# Recognition of a DUF1425 domain-containing protein by a minibinder

The target is a DUF1425 domain-containing protein from Chromobacteriaceae, and the starting design is a 75-residue minibinder.

Target sequence: MNMRHIRRCLLLAALAAAPLCHADGLESKLEMLGKMDNIKVESARVVKRNDFLNVQAELSNSATKQQMLFYRFKWLDGSGMQTGAEETWKQLQLQGLERKSIQTVAPTPQAADFRLELQSPDNSVNLFR

Starting binder: DDDSKYDVYAYVNPYTDKDGVKVYALLILIVKKGGSEYNADIIIIGPYSNPDLSEEEVIRRFRRFVRRLKRLLRR

Structure prediction before any mutation:
């Protein structure tokens, strides 16, 4: 019964290797619709719960003034095809220097991946100015 | 137009998509007067592409569209 330590070590090594080897994995899931000065997606955690993907993403504002942000999730099945209805855009306020988490659940159990779309009005061209 | 029940804010995002195409997204916020911009009705149009138009020309077309929307909101 001396082999249980070896299995635990292998599990830890596998988990550590995946996140540590991929510095840009989150960035491939982000779709920035324009400039995002001072806005960063710091992390995203994905877990499957009750057959549905759950995503928690941490957003930050490095400016000293508050910013308005618009976001939505696009859900993809195992083939990379959109699954579920197109989501409406959600509005978020980030105070100066704030970090804030957003959380969402995929609308279908077929969702295997996501894309996060972002827009920043404070980095946009104001049409009437 | 001070007799409108709504304030309308509009922004455009020019960017290059994943295929290298110059595109534009139009964001419109419709806020009931006295209300919060964080409780706005949101309209997003795009991505729009027209390689024959400059950014300035696209912006002018978007301004005309938003002005027409403002007139419709006055009822």
């Amino acid at each position: 019964m001396n082999m249980r330590h070896i299995r635990r070590c292998l599990l830890l090594a596998a988990l550590a290797a995946a996140p540590l080897c991929h510095a840009d994995g989150l960035e491939s899931k982000l779709e920035m619709l324009g400039k995002m000065d001072n806005i960063k997606v710091e992390s995203a955690r994905v877990v499957k719960r009750n057959d549905f993907l759950n995503v928690q993403a941490e957003l930050s504002n490095s400016a000293t003034k508050q910013q308005m942000l618009f976001y939505r999730f696009k859900w993809l099945d195992g083939s990379g095809m959109q699954t579920g209805a197109e989501e409406t855009w959600k509005q978020l306020q980030l105070q100066g220097l704030e970090r804030k988490s957003i959380q969402t659940v995929a609308p279908t159990p077929q969702a295997a991946d996501f894309r996060l779309e972002l827009q920043s009005p404070d980095n946009s061209v104001n049409l009437f100015r | 137009d001070d007799d409108s029940k709504y304030d309308v804010y509009a922004y455009v995002n020019p960017y290059t998509d994943k295929d290298g195409v110059k595109v534009y997204a139009l964001l419109i916020l419709i806020v009931k007067k006295g209300g919060s911009e964080y409780n706005a009705d949101i309209i997003i149009i795009g991505p729009y592409s027209n390689p024959d138009l400059s950014e300035e020309e696209v912006i002018r077309r978007f301004r005309r569209f938003v002005r027409r929307l403002k007139r419709l909101l006055r009822r």

The binder's first strand lies along a loop near the target's C-terminus, with Ala10 and Val12 forming backbone hydrogen bonds to target Leu127 and Val125. Leu27 and Leu29, on its second strand, rest against the target's sheet around Phe70, while its helix covers target Leu127 and Phe128. Every structure and binding outcome described here is computed rather than measured.

## Tyr11Trp

Tyr11, on the binder's first strand, lies against target Pro121, Ser124 and Asn126. With tryptophan in its place, predicted affinity is essentially unchanged, and tyrosine stays. The larger ring keeps these partners and adds Val125, suggesting that either aromatic side chain fits.

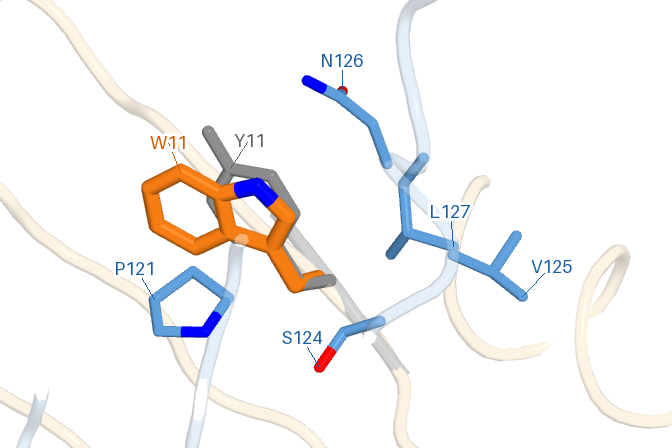
Tyr11Trp beside target Pro121, Ser124 and Asn126, with the old side chain gray, the new one orange and target residues blue. Throughout, dashed lines are the polar contacts of just the one model drawn; the discussion ignores those that don't recur across predictions.

## Asn13Glu and Glu55Asp

Further along the strand, Asn13 touches target Gly34 and hydrogen-bonds to Ser124; Glu55, in the helix, has no lasting target contact. The pair is strongly disfavored by the calculation and is dropped. No reliable binding geometry emerges. Lengthening an interface side chain is the likelier cause, but the mutations are not separated.

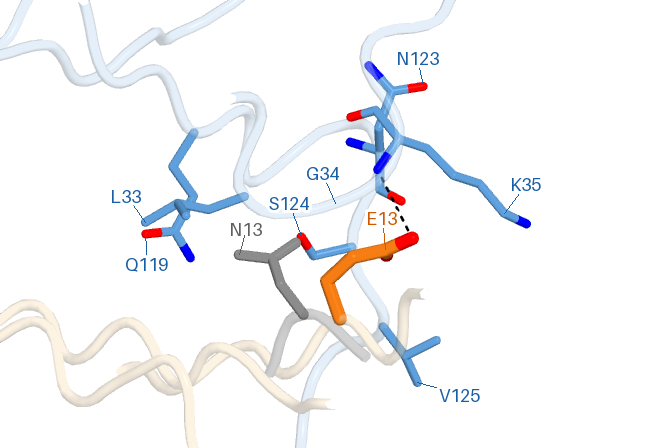
Asn13Glu with target Gly34, Lys35 and Ser124.

## Leu29Glu and Arg67Phe

Binder Leu29 rests on target Met68 and Phe70, and helix residue Arg67 meets target Phe128. Predicted affinity is much lower for this candidate, which is set aside. The binder can no longer be placed with confidence. A carboxylate on a nonpolar patch would be costly to desolvate, although the helix mutation may contribute.

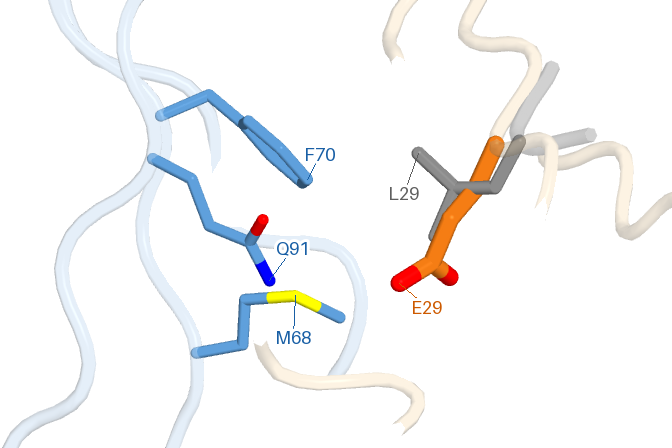
Leu29Glu with target Met68, Phe70 and Gln91.

## Val12Phe and Lys70Arg

Val12 contacts target Val125 and Leu127, while Lys70, in the binder's helix, only grazes target Phe128. The mutations are computed to be about neutral, and neither is kept. Phe12 preserves the contacts and backbone hydrogen bond of valine, and Arg70 settles against Phe128 without evident benefit.

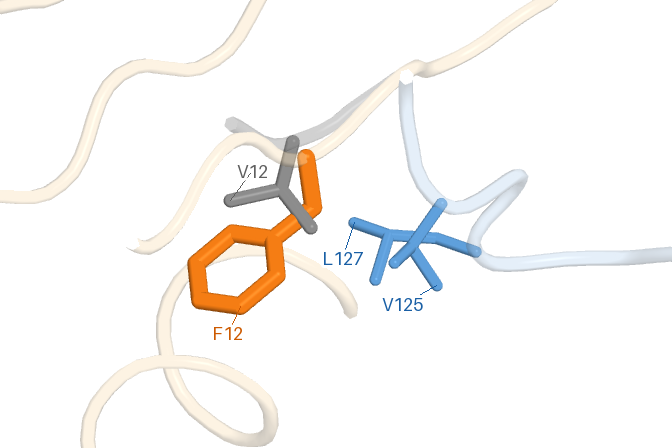
Val12Phe beside target Val125 and Leu127.

## Asn39Ser

Asn39 sits in a binder loop, just within reach of target Gln91. Serine is expected to reduce affinity, so asparagine remains. Ser39 makes the same marginal contact, while binder Tyr11 loses touch with target Ser124. The local contacts do not explain the decline.

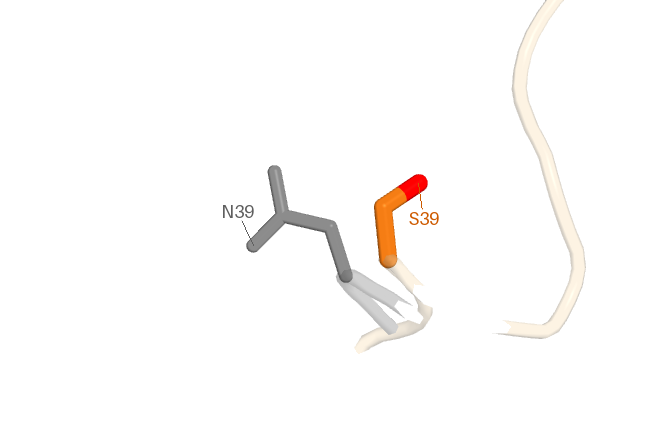
Asn39Ser, with no target residue near enough to draw.

## Asn13Ile and Pro14Thr

This candidate replaces Asn13, the hydrogen-bond partner of target Ser124, and Pro14, which brushes target Gly34. It is computed to be highly unfavorable and is discarded. No dependable complex is predicted. Isoleucine cannot form side-chain hydrogen bonds, and removing proline loosens the backbone; either could be responsible.

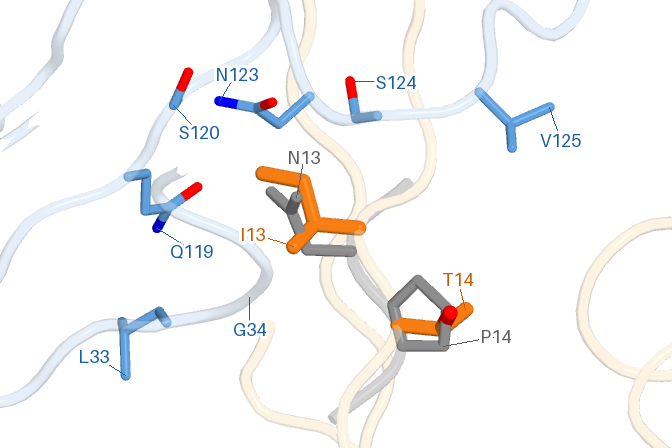
Asn13Ile and Pro14Thr with target Leu33, Gly34 and Ser124.

## Asn13Asp and Ile42Phe

Asn13, beside target Gly34 and Ser124, now changes along with Ile42, a third-strand residue with no persistent target contact. Predicted affinity is higher, making this the best design so far.

Asp13 still touches Gly34 and Ser124 but hydrogen-bonds to the backbone of target Lys35. Phe42 reaches target Phe70 and Trp89, and binder Ala25 and Ile44 gain contacts with target Leu33 and Phe70, respectively. Both a short hydrogen-bond acceptor and a fuller aromatic cluster are plausible gains, and neither can be credited alone.

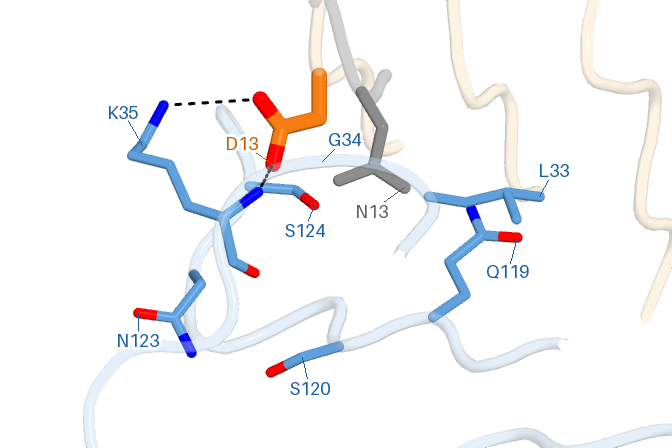
Asn13Asp beside target Gly34, Lys35 and Ser124.

## Tyr11Gln and Leu29Ala

Binder Tyr11 covers target Pro121, Ser124 and Asn126, and Leu29 covers target Met68 and Phe70. Replacing both is expected to reduce affinity sharply, and the candidate is rejected. Gln11 hydrogen-bonds to Ser124, but Ala29 has no steady partner. The binder shifts, its first strand bonding one residue further along the target loop. Lost packing at both sites probably outweighs the new polar contact.

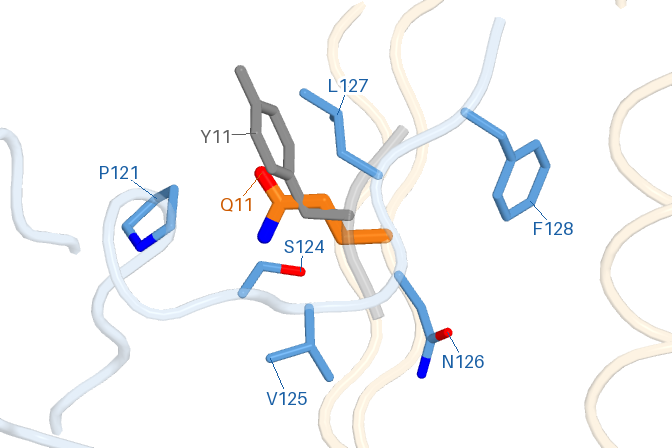
Tyr11Gln with target Pro121, Ser124 and Leu127.

## Ala25Leu and Leu27Tyr

On the binder's second strand, Ala25 touches target Leu33 and Gln119, and Leu27 touches target Phe70 and Pro121. The calculation strongly disfavors the pair, which is not retained. Both new residues keep those partners, and Tyr27 adds a hydrogen bond to Gln119, but binder Tyr11 loses target Ser124. Two larger neighbors may crowd the interface.

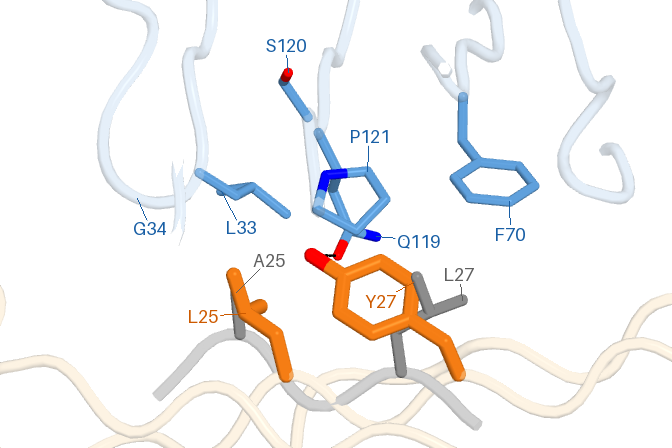
Ala25Leu and Leu27Tyr with target Leu33, Phe70, Gln119 and Pro121.

## Tyr11Gln

Here only the Tyr11 ring, lying on target Pro121, Ser124 and Asn126, is replaced. Predicted affinity is lower, and tyrosine is kept. Gln11 trades Asn126 for Leu127, and the strand slips again: binder Ala10 and Val12 pair with target Phe128 and Asn126. Since tryptophan is tolerated, an aromatic ring appears to hold the register. The milder loss here suggests that Leu29Ala adds its own penalty in the earlier pair.

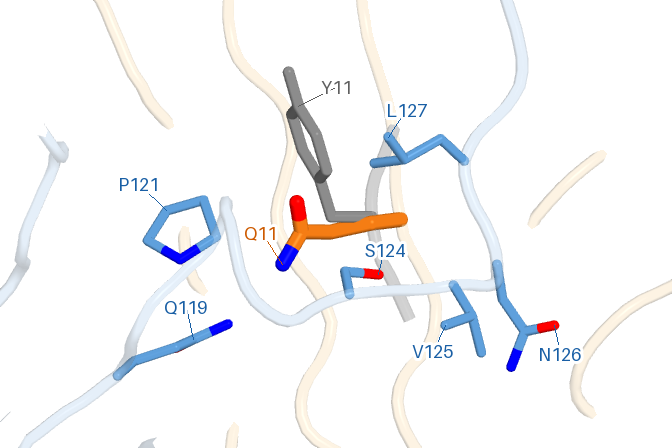
Tyr11Gln beside target Pro121, Asn126 and Leu127.

## Glu37Ile

Binder loop residue Glu37 leans on target Met68 and hydrogen-bonds through its backbone to target Gln91. Isoleucine leaves predicted affinity about level and is not adopted. Both interactions survive, so neither seems to need the charge.

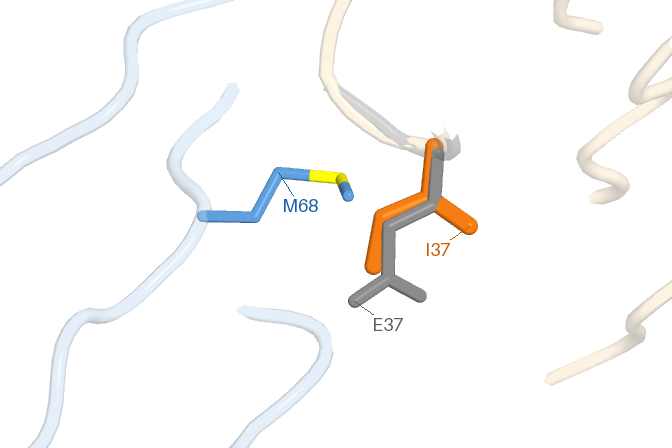
Glu37Ile next to target Met68.

## Tyr9His

Tyr9, on the binder's first strand, makes only glancing contact with target Asn126. Histidine is favored by the calculation and joins the best design so far. His9 lightly touches target Asn126 and Arg129, too little for the contacts to account for the gain.

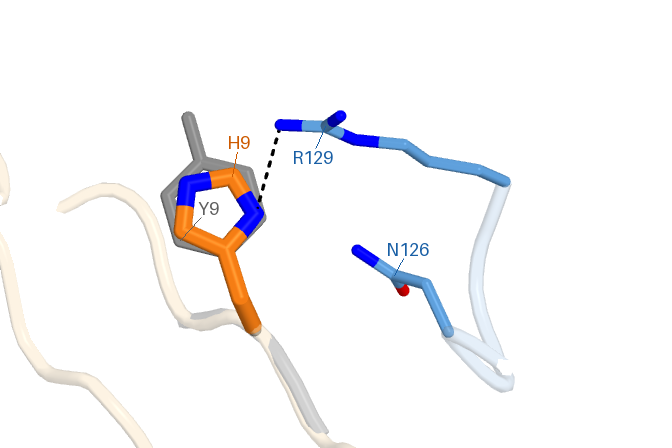
Tyr9His near target Asn126 and Arg129.

## Leu27Ile

Binder Leu27 sits against target Phe70 and Pro121. Its isomer is computed to bind about equally well, so the design is left unchanged. Ile27 keeps both partners and adds target Gln119, while binder Ala25 loses target Leu33. An aliphatic side chain of this size appears sufficient.

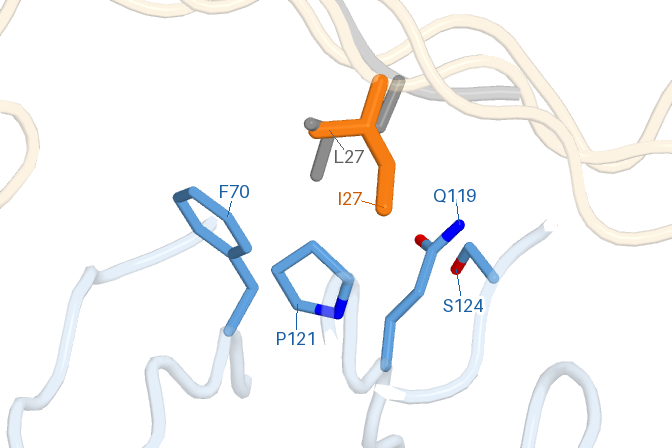
Leu27Ile with target Phe70, Gln119 and Pro121.

## Val23Lys and Leu27Ile

The same mutation over target Phe70 and Pro121 is combined with one at Val23, a second-strand residue without a stable target partner. Together they are expected to enhance affinity, and both are carried forward.

Ile27 again adds Gln119, and Lys23 makes no steady contact. Elsewhere, binder Lys18 gains hydrogen bonds to the backbone of target Glu27 and Leu30, and binder Tyr38 reaches target Gln67. Because Leu27Ile alone is neutral, Lys23 probably helps indirectly, perhaps by repositioning the Lys18 loop, although it may need Ile27 to do so.

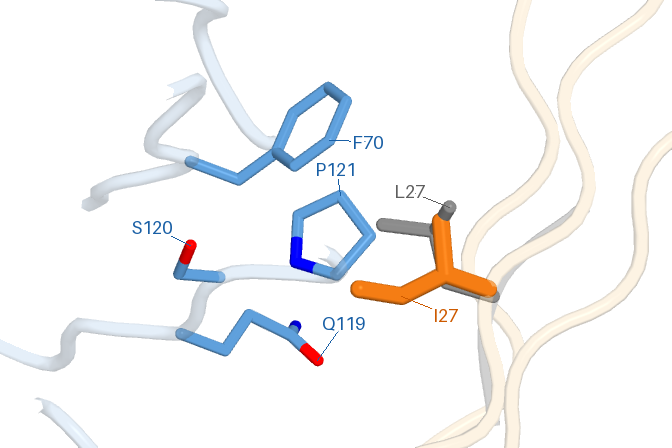
Leu27Ile with target Phe70, Gln119, Ser120 and Pro121.

## Asp13Glu and Tyr15Arg

On the binder's first strand, Asp13 bonds to the backbone of target Lys35, and Tyr15 covers target Leu33 and Gly34. Predicted affinity falls steeply, and neither mutation is kept. Glu13 hydrogen-bonds to both Lys35 and Ser124, and Arg15 to the backbone of target Met32, yet binder Lys18 loses its bonds to Glu27 and Leu30. The longer side chains may gain local bonds at the expense of the surrounding fit.

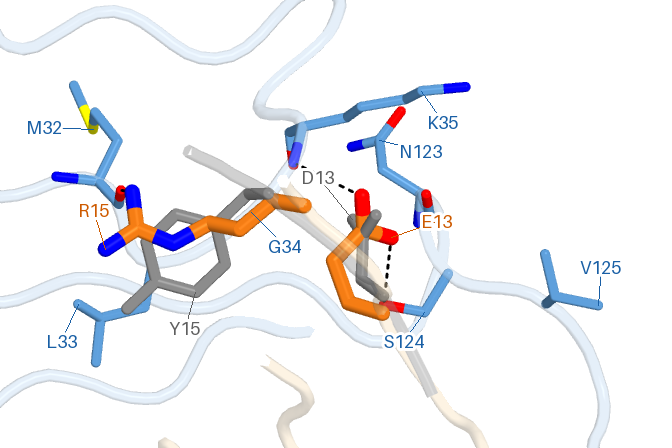
Asp13Glu and Tyr15Arg with target Met32, Leu33, Lys35 and Ser124.

## Gly46Asp

Gly46, in a binder loop, skims target Trp89. Aspartate is computed to be very unfavorable, so glycine stays. Asp46 finds no steady partner, and although new contacts form elsewhere, binder Tyr11, Ala25 and Ile27 lose target Pro121, Leu33 and Phe70, respectively. The loop may need glycine's small size or backbone freedom.

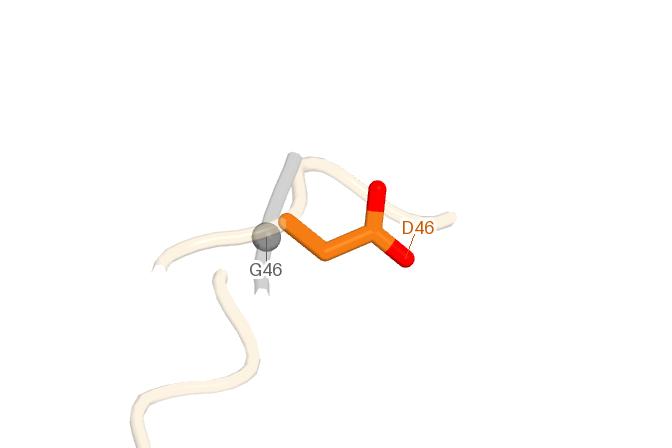
Gly46Asp, with no target residue close enough to show.

## The resulting design

The best design overall carries Tyr9His, Asn13Asp, Val23Lys, Leu27Ile and Ile42Phe. Its predicted affinity is far higher than that of the starting design, and its interface is modelled with confidence.

Final binder: DDDSKYDVHAYVDPYTDKDGVKKYALIILIVKKGGSEYNADFIIIGPYSNPDLSEEEVIRRFRRFVRRLKRLLRR

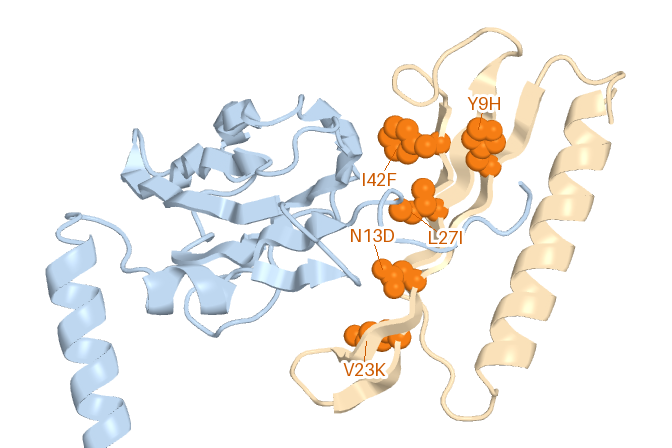
The whole final complex, with the target pale blue, the binder pale orange and side chains that differ from the start as orange spheres.

## What this target asks of a binder

The predictions favor a strand paired through binder positions 10 and 12 with target Leu127 and Val125, with an aromatic ring at 11 to keep it in register. They favor nonpolar cover for target Met68, Phe70 and Trp89: leucine or isoleucine at 27, leucine at 29 and phenylalanine at 42, the last tested only alongside Asp13. The helix completes the interface over target Leu127 and Phe128.

Along target residues 27 to 35, the preferred arrangement has a short polar side chain at binder position 13, tyrosine at 15, and Lys18 reaching the target's backbone. Binder His9, Lys23, Asn39 and Gly46 are also favored despite little or no direct contact.

The calculations argue against glutamine at 11, serine at 39 and aspartate at 46. Evidence from paired mutations, which is less certain, also cautions against glutamate or isoleucine at 13, arginine at 15, added bulk at 25 and 27, and a charged or very small residue at 29. An extra hydrogen bond is not expected to help if the established pairing and packing are disturbed.